The target is NDP-hexose-3-ketoreductase. The site in question spans its N-terminal helix and flanking loops, a loop from the middle of the chain, and a helical stretch near the C-terminus.

Target sequence: MFKPEVFYLLLENVQVKLVNIGILGNASIAKKSIIPTLLSMPEKFSLKGIASQSYLNQEFIFGKEIIDSYNSYSSLIKDENIDAIYIPLPNSMHAEWIEKSLDHDLHVLVEKPLSTNLIDVKRLNDIALHKNLVLMENFQFRFHKQLSLLKDLLKKNEIGQLRCLKSSFGFPPLDDNGNIRYQRALGGGALLDAGVYPLKISSIFLKNDISVSSSILNYDDKLGVDIWGGGHLVQNNGKLFSQISFGFDNFYQCSIELWGSAGKLSADRIFTAPAEEKQIINLENGSGRSKIEVPPDNQFLNMLNHFHKLIFSKNLRNSEYDQNVTQGKLIQEMIDKSNVS

The starting design is a 94-residue minibinder with four helices: SHEKLFKILLELAEAYKRKVELSYLLEEIGVDVKEELEETKKKIEELKKEFKEVAAGLMSEEHKERLKQVEEEGLFMIFVEAFADAYEKAEKEQ

The predicted pose of the binder on its target:
């Protein structure tokens, strides 16, 4: 028989809990975005330390904050006072350090892509599910207010029935020839770095039951990585489709267009919106053309709030596991179905 | 009685779990479950009302104020989940 005193103890003690988080590596996204955002959330996260093999010093300085350094990835994940790990390592290192972190009972936030192959994605998902741990692939654009507004406009039938989606993400060549994006051994290439965003937003709007119907990846012969590409995605049990393009040798584009039976919606900077800037959604339908302002919003803050919530609500985790497999499948299909010359 | 209160909380736990599943099916998979989702939301509100009615007869004023705080902080679903986990563990240990 369940005791009333246990019920009252649970009621008395439920609260927003502090998550002790460590970071494996000191990548640019960690320095510029994740660390500052974590430090702005002291009621939810305590940044315990950063493990980096490129720094022999014992401290990292971010403004007025001093963050402990760990001299190995293993020393950080073995720390009994860590609850969670953020992994911004090169793509090729994701699977190993996700697994080691899960083995030490840590909740995991990993930069996209979760892994470079689908077998690892499924295996790592199974480990996280069995151990009742969070495994979240970071696509912070999911949590920007503009995305939720686009979804609301679709629900309100502002463009009628959705027919198809277009999305592009690309930019001019990088000046840094040592950049990990150009290194096959580190999991480089335009698909894994940029193309994953159009793939992800396609599954968000067309839902998870989609497949790649065609793919083109253009490889650099010397580098052994794809530089630009694109494809088509189709619903397996529906009529919707998407057209995607991406690359490192492209004039800048970061966009989505939702085309419906009675209008269209579009947005620029859909993946990369700066926190301090308003965004614009363009709507065209029977009422004419309008621009819908989206107030400034911090997608990294919203993403970390979601990660925190996943740690304390088991019911929310299954969606992340399913999204991980969907994304991994789409990446694999883009590779497998590629018409390379 | 506390037994009635606990039964309502277990029903809430199942309804919250169902709400999350239906929300995922509708929003992420694209299955048309909108009517079932709205029915589940309505059931949750009815169970919350019933919970508060039973709690009013059982709880101290201090615990009623704590419950109000938990709701205001958006922690009620987390509390219900924690209760259901603890209840399940106690049942398995018997």

All structures and binding effects described here are computed, not measured. Each variant is made from the baseline, the best design so far, and compared with it.

What happens with serine in place of Leu26, glutamine in place of His63 and lysine in place of Arg66? Leu26, in helix 1, has no stable target contact. In helix 3, His63 packs against target Tyr8 and hydrogen-bonds to Glu12, while Arg66 bonds to the target backbone at Leu11, Glu12 and Val14.

Prediction: The variant is less likely to bind, by the model, and is dropped. Gln63 loses target Glu12, and Lys66 keeps only the Val14 hydrogen bond. Lysine probably cannot bridge backbone groups as arginine's broad guanidinium does.

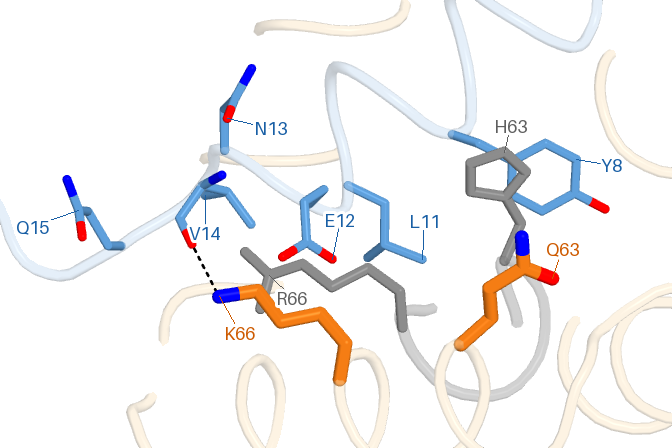
Lysine in place of Arg66 and glutamine in place of His63, with old side chains gray, new ones orange, and target residues, including Tyr8, Glu12 and Val14, blue. Dashes in these pictures mark polar contacts in a single prediction; the text counts only contacts that most of the models share.

What about leucine in place of Phe6, isoleucine in place of Leu9 and proline in place of Leu26, all in helix 1? Phe6 rests against target Phe2, Pro4 and Phe7. Binder Leu9 also meets Phe7, and Leu26 has no regular partner.

Prediction: The set is computed to be unfavorable and is discarded. No reliable binding arrangement emerges, so contacts cannot explain it. Proline may disrupt the helix, and losing the aromatic ring may weaken packing.

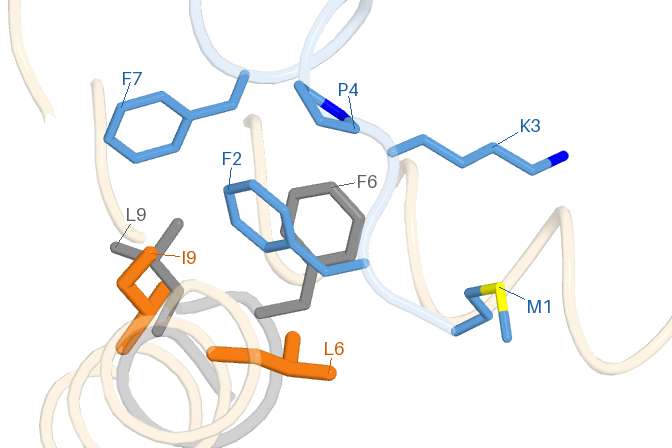
Leucine in place of Phe6 and isoleucine in place of Leu9, near target Phe2, Pro4 and Phe7.

How does the binder fare with methionine in place of Leu5, tyrosine in place of Ile29 and glutamate in place of Met77? In helix 1, Leu5 touches target Phe7 and Ile29 touches target Asn208. Met77, in helix 4, grazes target Ser313.

Prediction: These substitutions are predicted to be beneficial, and all three enter the baseline. Met5 keeps its partner, and Glu77 has no lasting one. Tyr29 retains target Asn208 and adds a hydrogen bond to Asp322, a plausible source of the gain, though it is not tested alone.

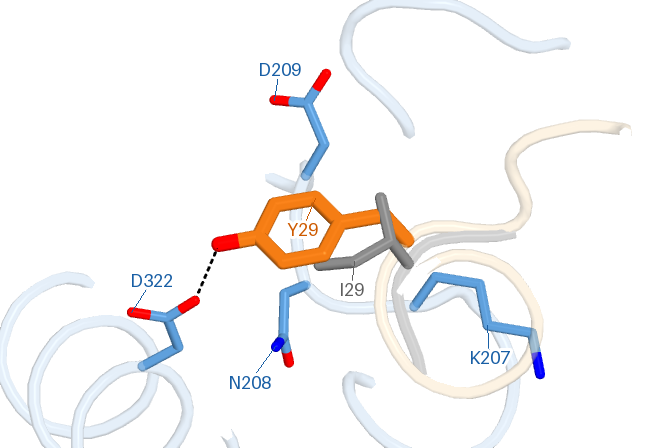
Tyrosine in place of Ile29, beside target Asn208 and Asp322.

What follows from tryptophan in place of Ile78 and lysine in place of Ala82? Both lie in helix 4, where Ile78 brushes target Val14 and Phe312, and Ala82 brushes target Leu10.

Prediction: The pair is predicted to be harmful, so the baseline stands. Trp78 packs against both target neighbors and Lys82 stays marginal, but binder Leu67 loses target Leu11. The added bulk may disturb nearby packing.

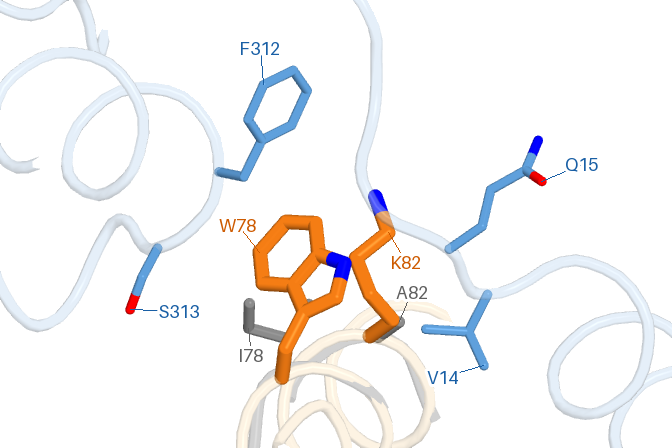
Tryptophan in place of Ile78 and lysine in place of Ala82, with target Val14 and Phe312.

What is the effect of tryptophan in place of Gly30 and isoleucine in place of Arg66? Gly30, in a loop, just reaches target Lys207, and Arg66 bonds to the backbone at the end of the target's N-terminal helix.

Prediction: By the model, binding becomes less likely, and neither is kept. Trp30 lies against target Leu154 and Lys207. Ile66 still meets target Leu11 and Glu12, but its side chain cannot donate hydrogen bonds, a loss that may outweigh the new packing.

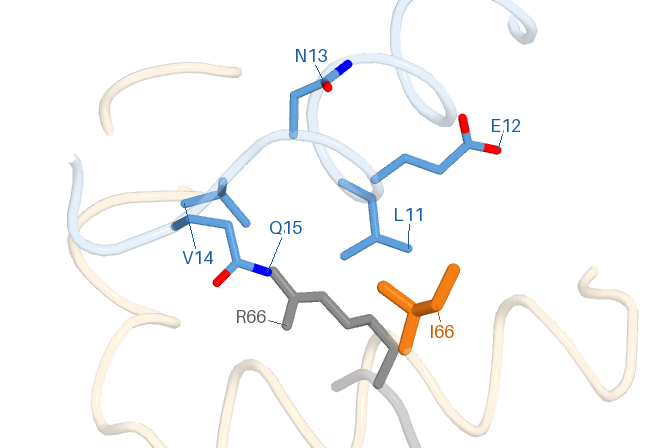
Isoleucine in place of Arg66, facing target Leu11, Glu12 and Val14.

What does leucine in place of Glu28 do? This helix 1 residue packs against target Gln323 and shares a backbone-to-backbone hydrogen bond with target Asn208.

Prediction: The substitution is computed to be strongly favorable and joins the baseline. Leu28 keeps both contacts and adds target Ser319. Binder Glu27 gains a salt bridge to target Lys151, and binder Tyr29 now packs against target Asp322. A compact, uncharged side chain probably fits better than a carboxylate near that aspartate.

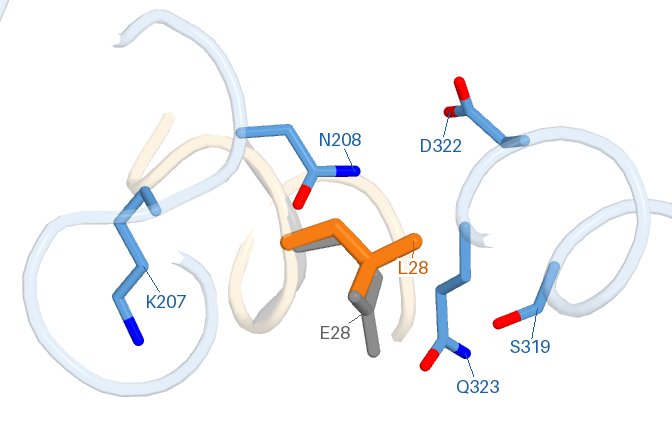
Leucine in place of Glu28, among target Asn208, Ser319, Asp322 and Gln323.

What comes of isoleucine in place of Leu9, tryptophan in place of Tyr16 and aspartate in place of Glu27? Along helix 1, Leu9 meets target Phe7, Tyr16 skims target Asn315, and Glu27 pairs with target Lys151 while its backbone bonds to Lys207.

Prediction: The combination is predicted to be deleterious and is set aside. Ile9 hardly reaches its partner, Trp16 makes no stable contact, and Asp27 loses the salt bridge, perhaps because it is shorter. The bridge from binder Asp85 to target Lys314 also disappears.

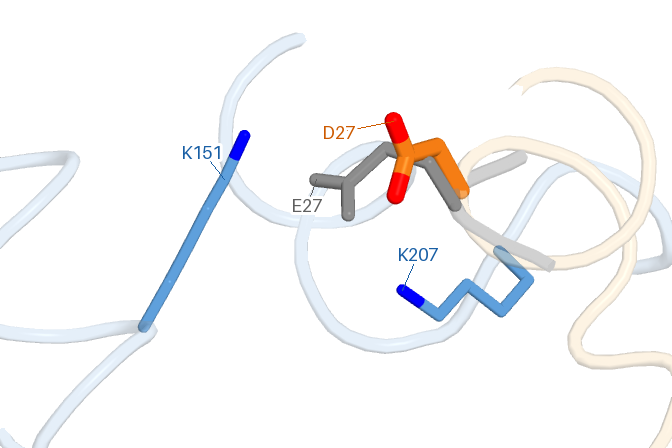
Aspartate in place of Glu27, with target Lys151 and Lys207.

How do threonine in place of Leu28, histidine in place of Gly30 and glutamine in place of Phe79 perform? Leu28 sits against target Ser319 and Gln323, and Gly30 grazes target Lys207. Phe79, in helix 4, covers target Phe7, Leu10, Leu11 and Val14.

Prediction: This variant is far less likely to bind, by the model, and is rejected. It cannot be placed reliably on the target, leaving its contacts unknown. Polar glutamine seems poorly suited to the hydrophobic patch, but the other substitutions may contribute.

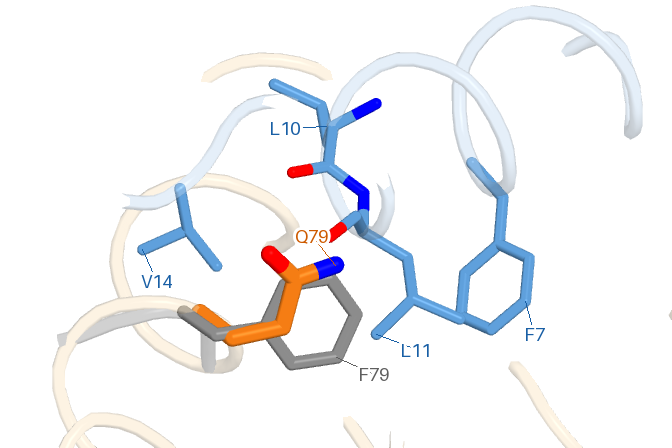
Glutamine in place of Phe79, overlaid on the baseline's pose, with target Phe7, Leu10, Leu11 and Val14.

What happens with glutamate in place of Leu28, glutamine in place of His63 and leucine in place of Ile78? Leu28 contacts target Asn208, Ser319 and Gln323, His63 engages target Tyr8 and Glu12, and Ile78 lightly touches target Val14 and Phe312.

Prediction: Together they are computed to be unfavorable, and the baseline holds. Leu78 packs more closely, but Gln63 loses target Glu12. Glu28 adds a hydrogen bond to target Asn208 yet gives up the contacts that came with leucine, so this reversal likely explains part of the decline.

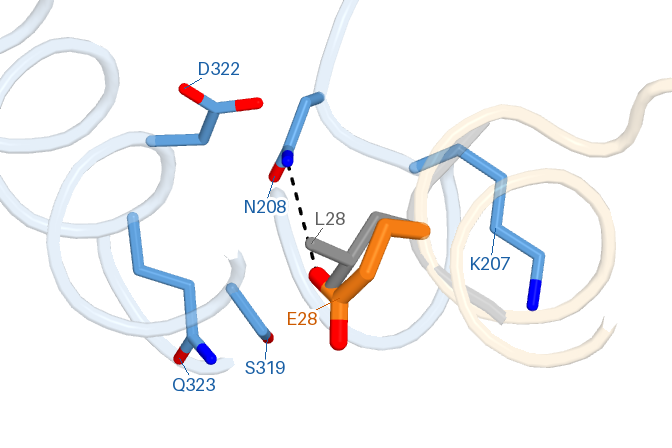
Glutamate in place of Leu28, near target Asn208, Ser319 and Gln323.

What about isoleucine in place of Val70, a helix 3 residue resting on target Val14?

Prediction: The substitution is predicted to be neutral and is not adopted. Ile70 also reaches target Leu11, as does binder His63, while binder Leu75 loses target Val14. These packing changes may cancel out.

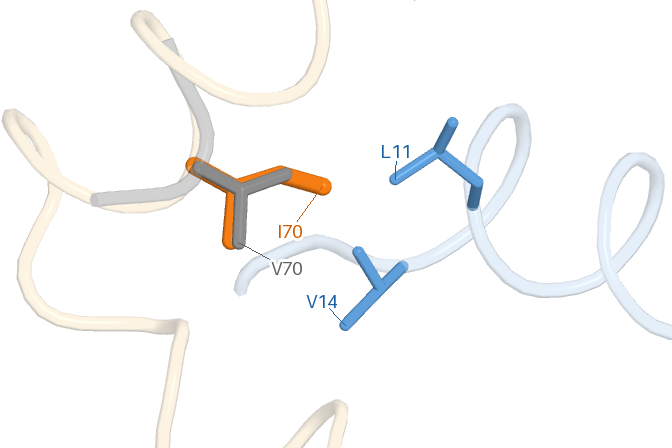
Isoleucine in place of Val70, beside target Leu11 and Val14.

What results from tyrosine in place of Leu28, glutamine in place of Leu75 and histidine in place of Ala90? Leu28 lies against target Ser319 and Gln323. In helix 4, Leu75 meets target Val14 and Gln15, and Ala90 meets target Phe2.

Prediction: The set is predicted to be very harmful, and none of it is kept. Tyr28 adds a hydrogen bond to target Gln323, and His90 one to the backbone of target Met1. However, Gln75 trades target Val14 for Val16, and binder Tyr29 stops packing against target Asp322. Crowding at position 28 or lost hydrophobic cover at 75 could be responsible.

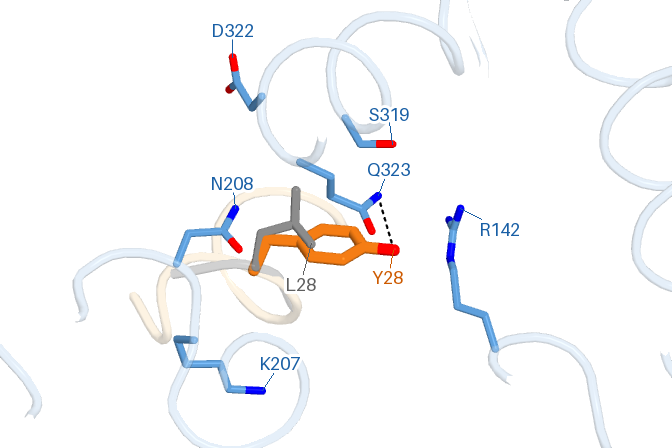
Tyrosine in place of Leu28, among target Asn208, Ser319, Asp322 and Gln323.

How does the design respond to alanine in place of Tyr29, tyrosine in place of Leu58 and arginine in place of Glu81? Tyr29 engages target Asn208 and Asp322. Leu58, in helix 2, skims target Tyr8, and Glu81, in helix 4, hydrogen-bonds to target Ser313 and Asn315.

Prediction: Binding is much less likely, by the model, and the baseline remains. The binder shifts: Ala29 has no stable partner, Tyr58 makes a backbone hydrogen bond to target Tyr8, and Arg81 meets target Ser40 and Pro42. Helix 1 loses target Asn315 and Leu316. Removing two polar anchors together may permit the move.

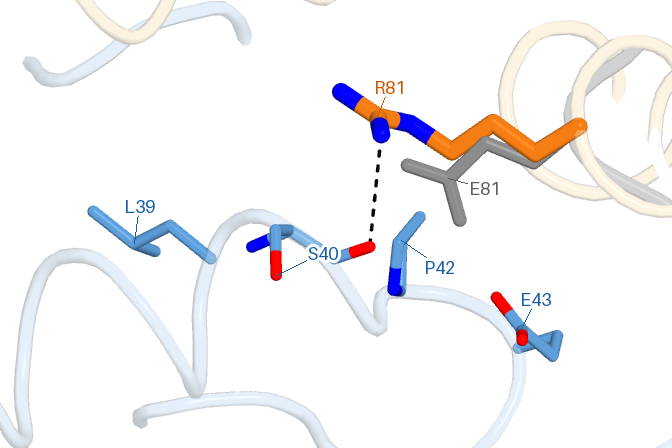
Arginine in place of Glu81, with the old binder overlaid on the new pose, near target Ser40 and Pro42.

What do methionine in place of His2 and isoleucine in place of Phe79 do? His2, in helix 1, packs against target Pro4 and Tyr8 and hydrogen-bonds to the latter. Phe79 covers target Phe7, Leu10, Leu11 and Val14.

Prediction: The pair is predicted to be deleterious and is dropped. Met2 keeps only target Pro4. Ile79 keeps the same partners, but nearby contacts rearrange, with binder Phe6 losing target Phe7 and binder Met59 losing target Tyr8. Either the missing hydrogen bond or the smaller side chain at 79 could matter.

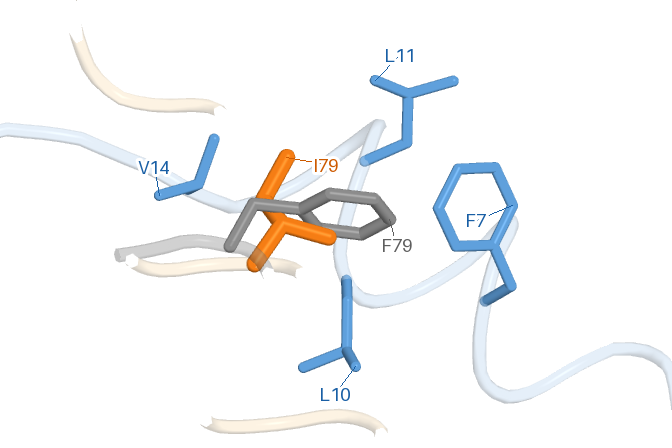
Isoleucine in place of Phe79, against target Phe7, Leu10, Leu11 and Val14.

What is the effect of isoleucine in place of Glu91, which sits late in helix 4 and brushes target Met1 and Phe2?

Prediction: It is predicted to be harmless but brings no clear gain, so Glu91 stays. Ile91 has no persistent target contact, suggesting that this position contributes little.

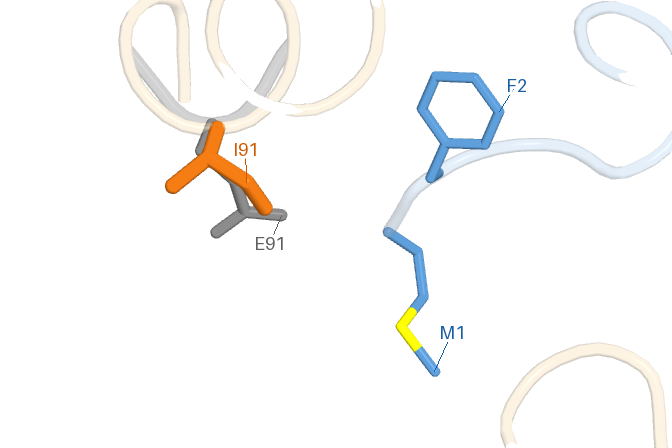
Isoleucine in place of Glu91, with target Met1 and Phe2.

What follows from arginine in place of Tyr24 and alanine in place of Lys92? In the baseline, Tyr24 of helix 1 rests on target Ser319, while Lys92 of helix 4 has no regular partner.

Prediction: The variant is more likely to bind, by the model, and becomes the baseline. Arg24 lies along target Asn318, Ser319 and Asp322, forming a salt bridge with the aspartate. Ala92 makes no stable contact, so charge pairing is the likelier explanation, although neither substitution is tested alone.

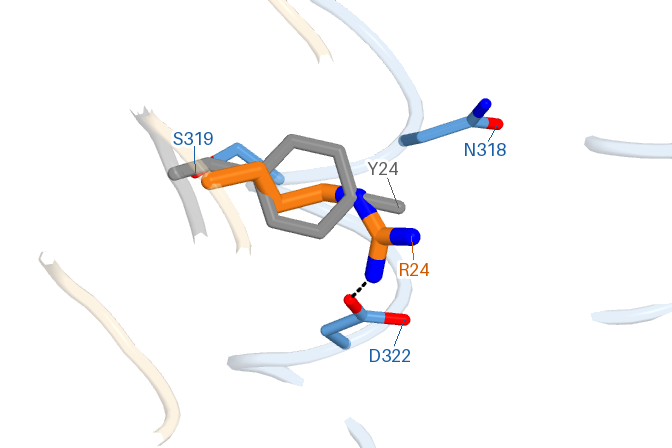
Arginine in place of Tyr24, alongside target Asn318, Ser319 and Asp322.

How does tryptophan in place of His2 fare? The histidine packs against target Pro4 and Tyr8 and hydrogen-bonds to that tyrosine.

Prediction: The substitution is computed to be unfavorable, and His2 stays. Trp2 adds packing against target Phe7 but lacks the hydrogen bond, and binder Phe6 loses target Pro4. The larger ring apparently does not make up for what it displaces.

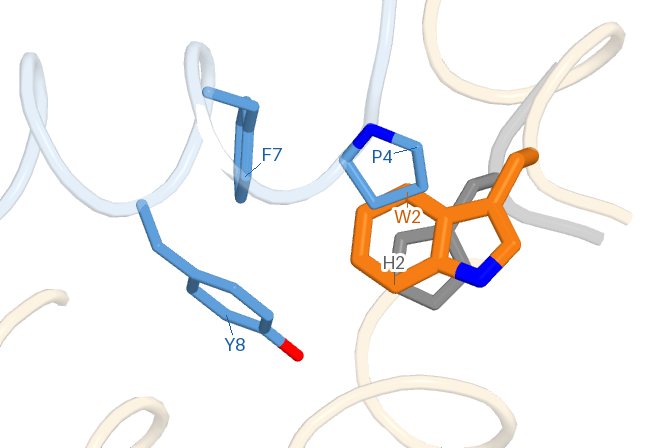
Tryptophan in place of His2, near target Pro4, Phe7 and Tyr8.

The best design overall carries Met5, Arg24, Leu28, Tyr29, Glu77 and Ala92. By the model, it is far more likely to bind than the starting design, and its interface is predicted with confidence.

Final sequence: SHEKMFKILLELAEAYKRKVELSRLLELYGVDVKEELEETKKKIEELKKEFKEVAAGLMSEEHKERLKQVEEEGLFEIFVEAFADAYEKAEAEQ

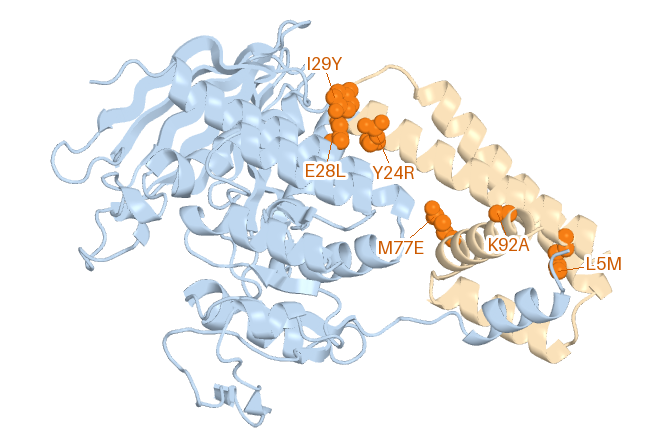
The final complex, with the target pale blue, the binder pale orange, and side chains that differ from the start as orange spheres.

Around target Asn208 and Asp322, the predictions favor leucine at binder position 28, the clearest single gain. They also appear to favor a hydrogen-bonding tyrosine at 29 and a long, positive side chain at 24. The best design keeps acidic residues at 27, 81 and 85, with Glu81 bonding to target Ser313 and Asn315, and Asp85 pairing with target Lys314.

Along the target's N-terminal helix, they favor hydrophobic cover from binder Phe6, Leu9, Leu75 and Phe79, bordered by hydrogen bonds from His2, His63 and Arg66. Except for His2, that evidence comes from combined substitutions. The predictions argue against polar residues on this hydrophobic patch, proline within helix 1, and trading hydrogen bonds for bulk, since added contacts alone often fail to improve predicted binding.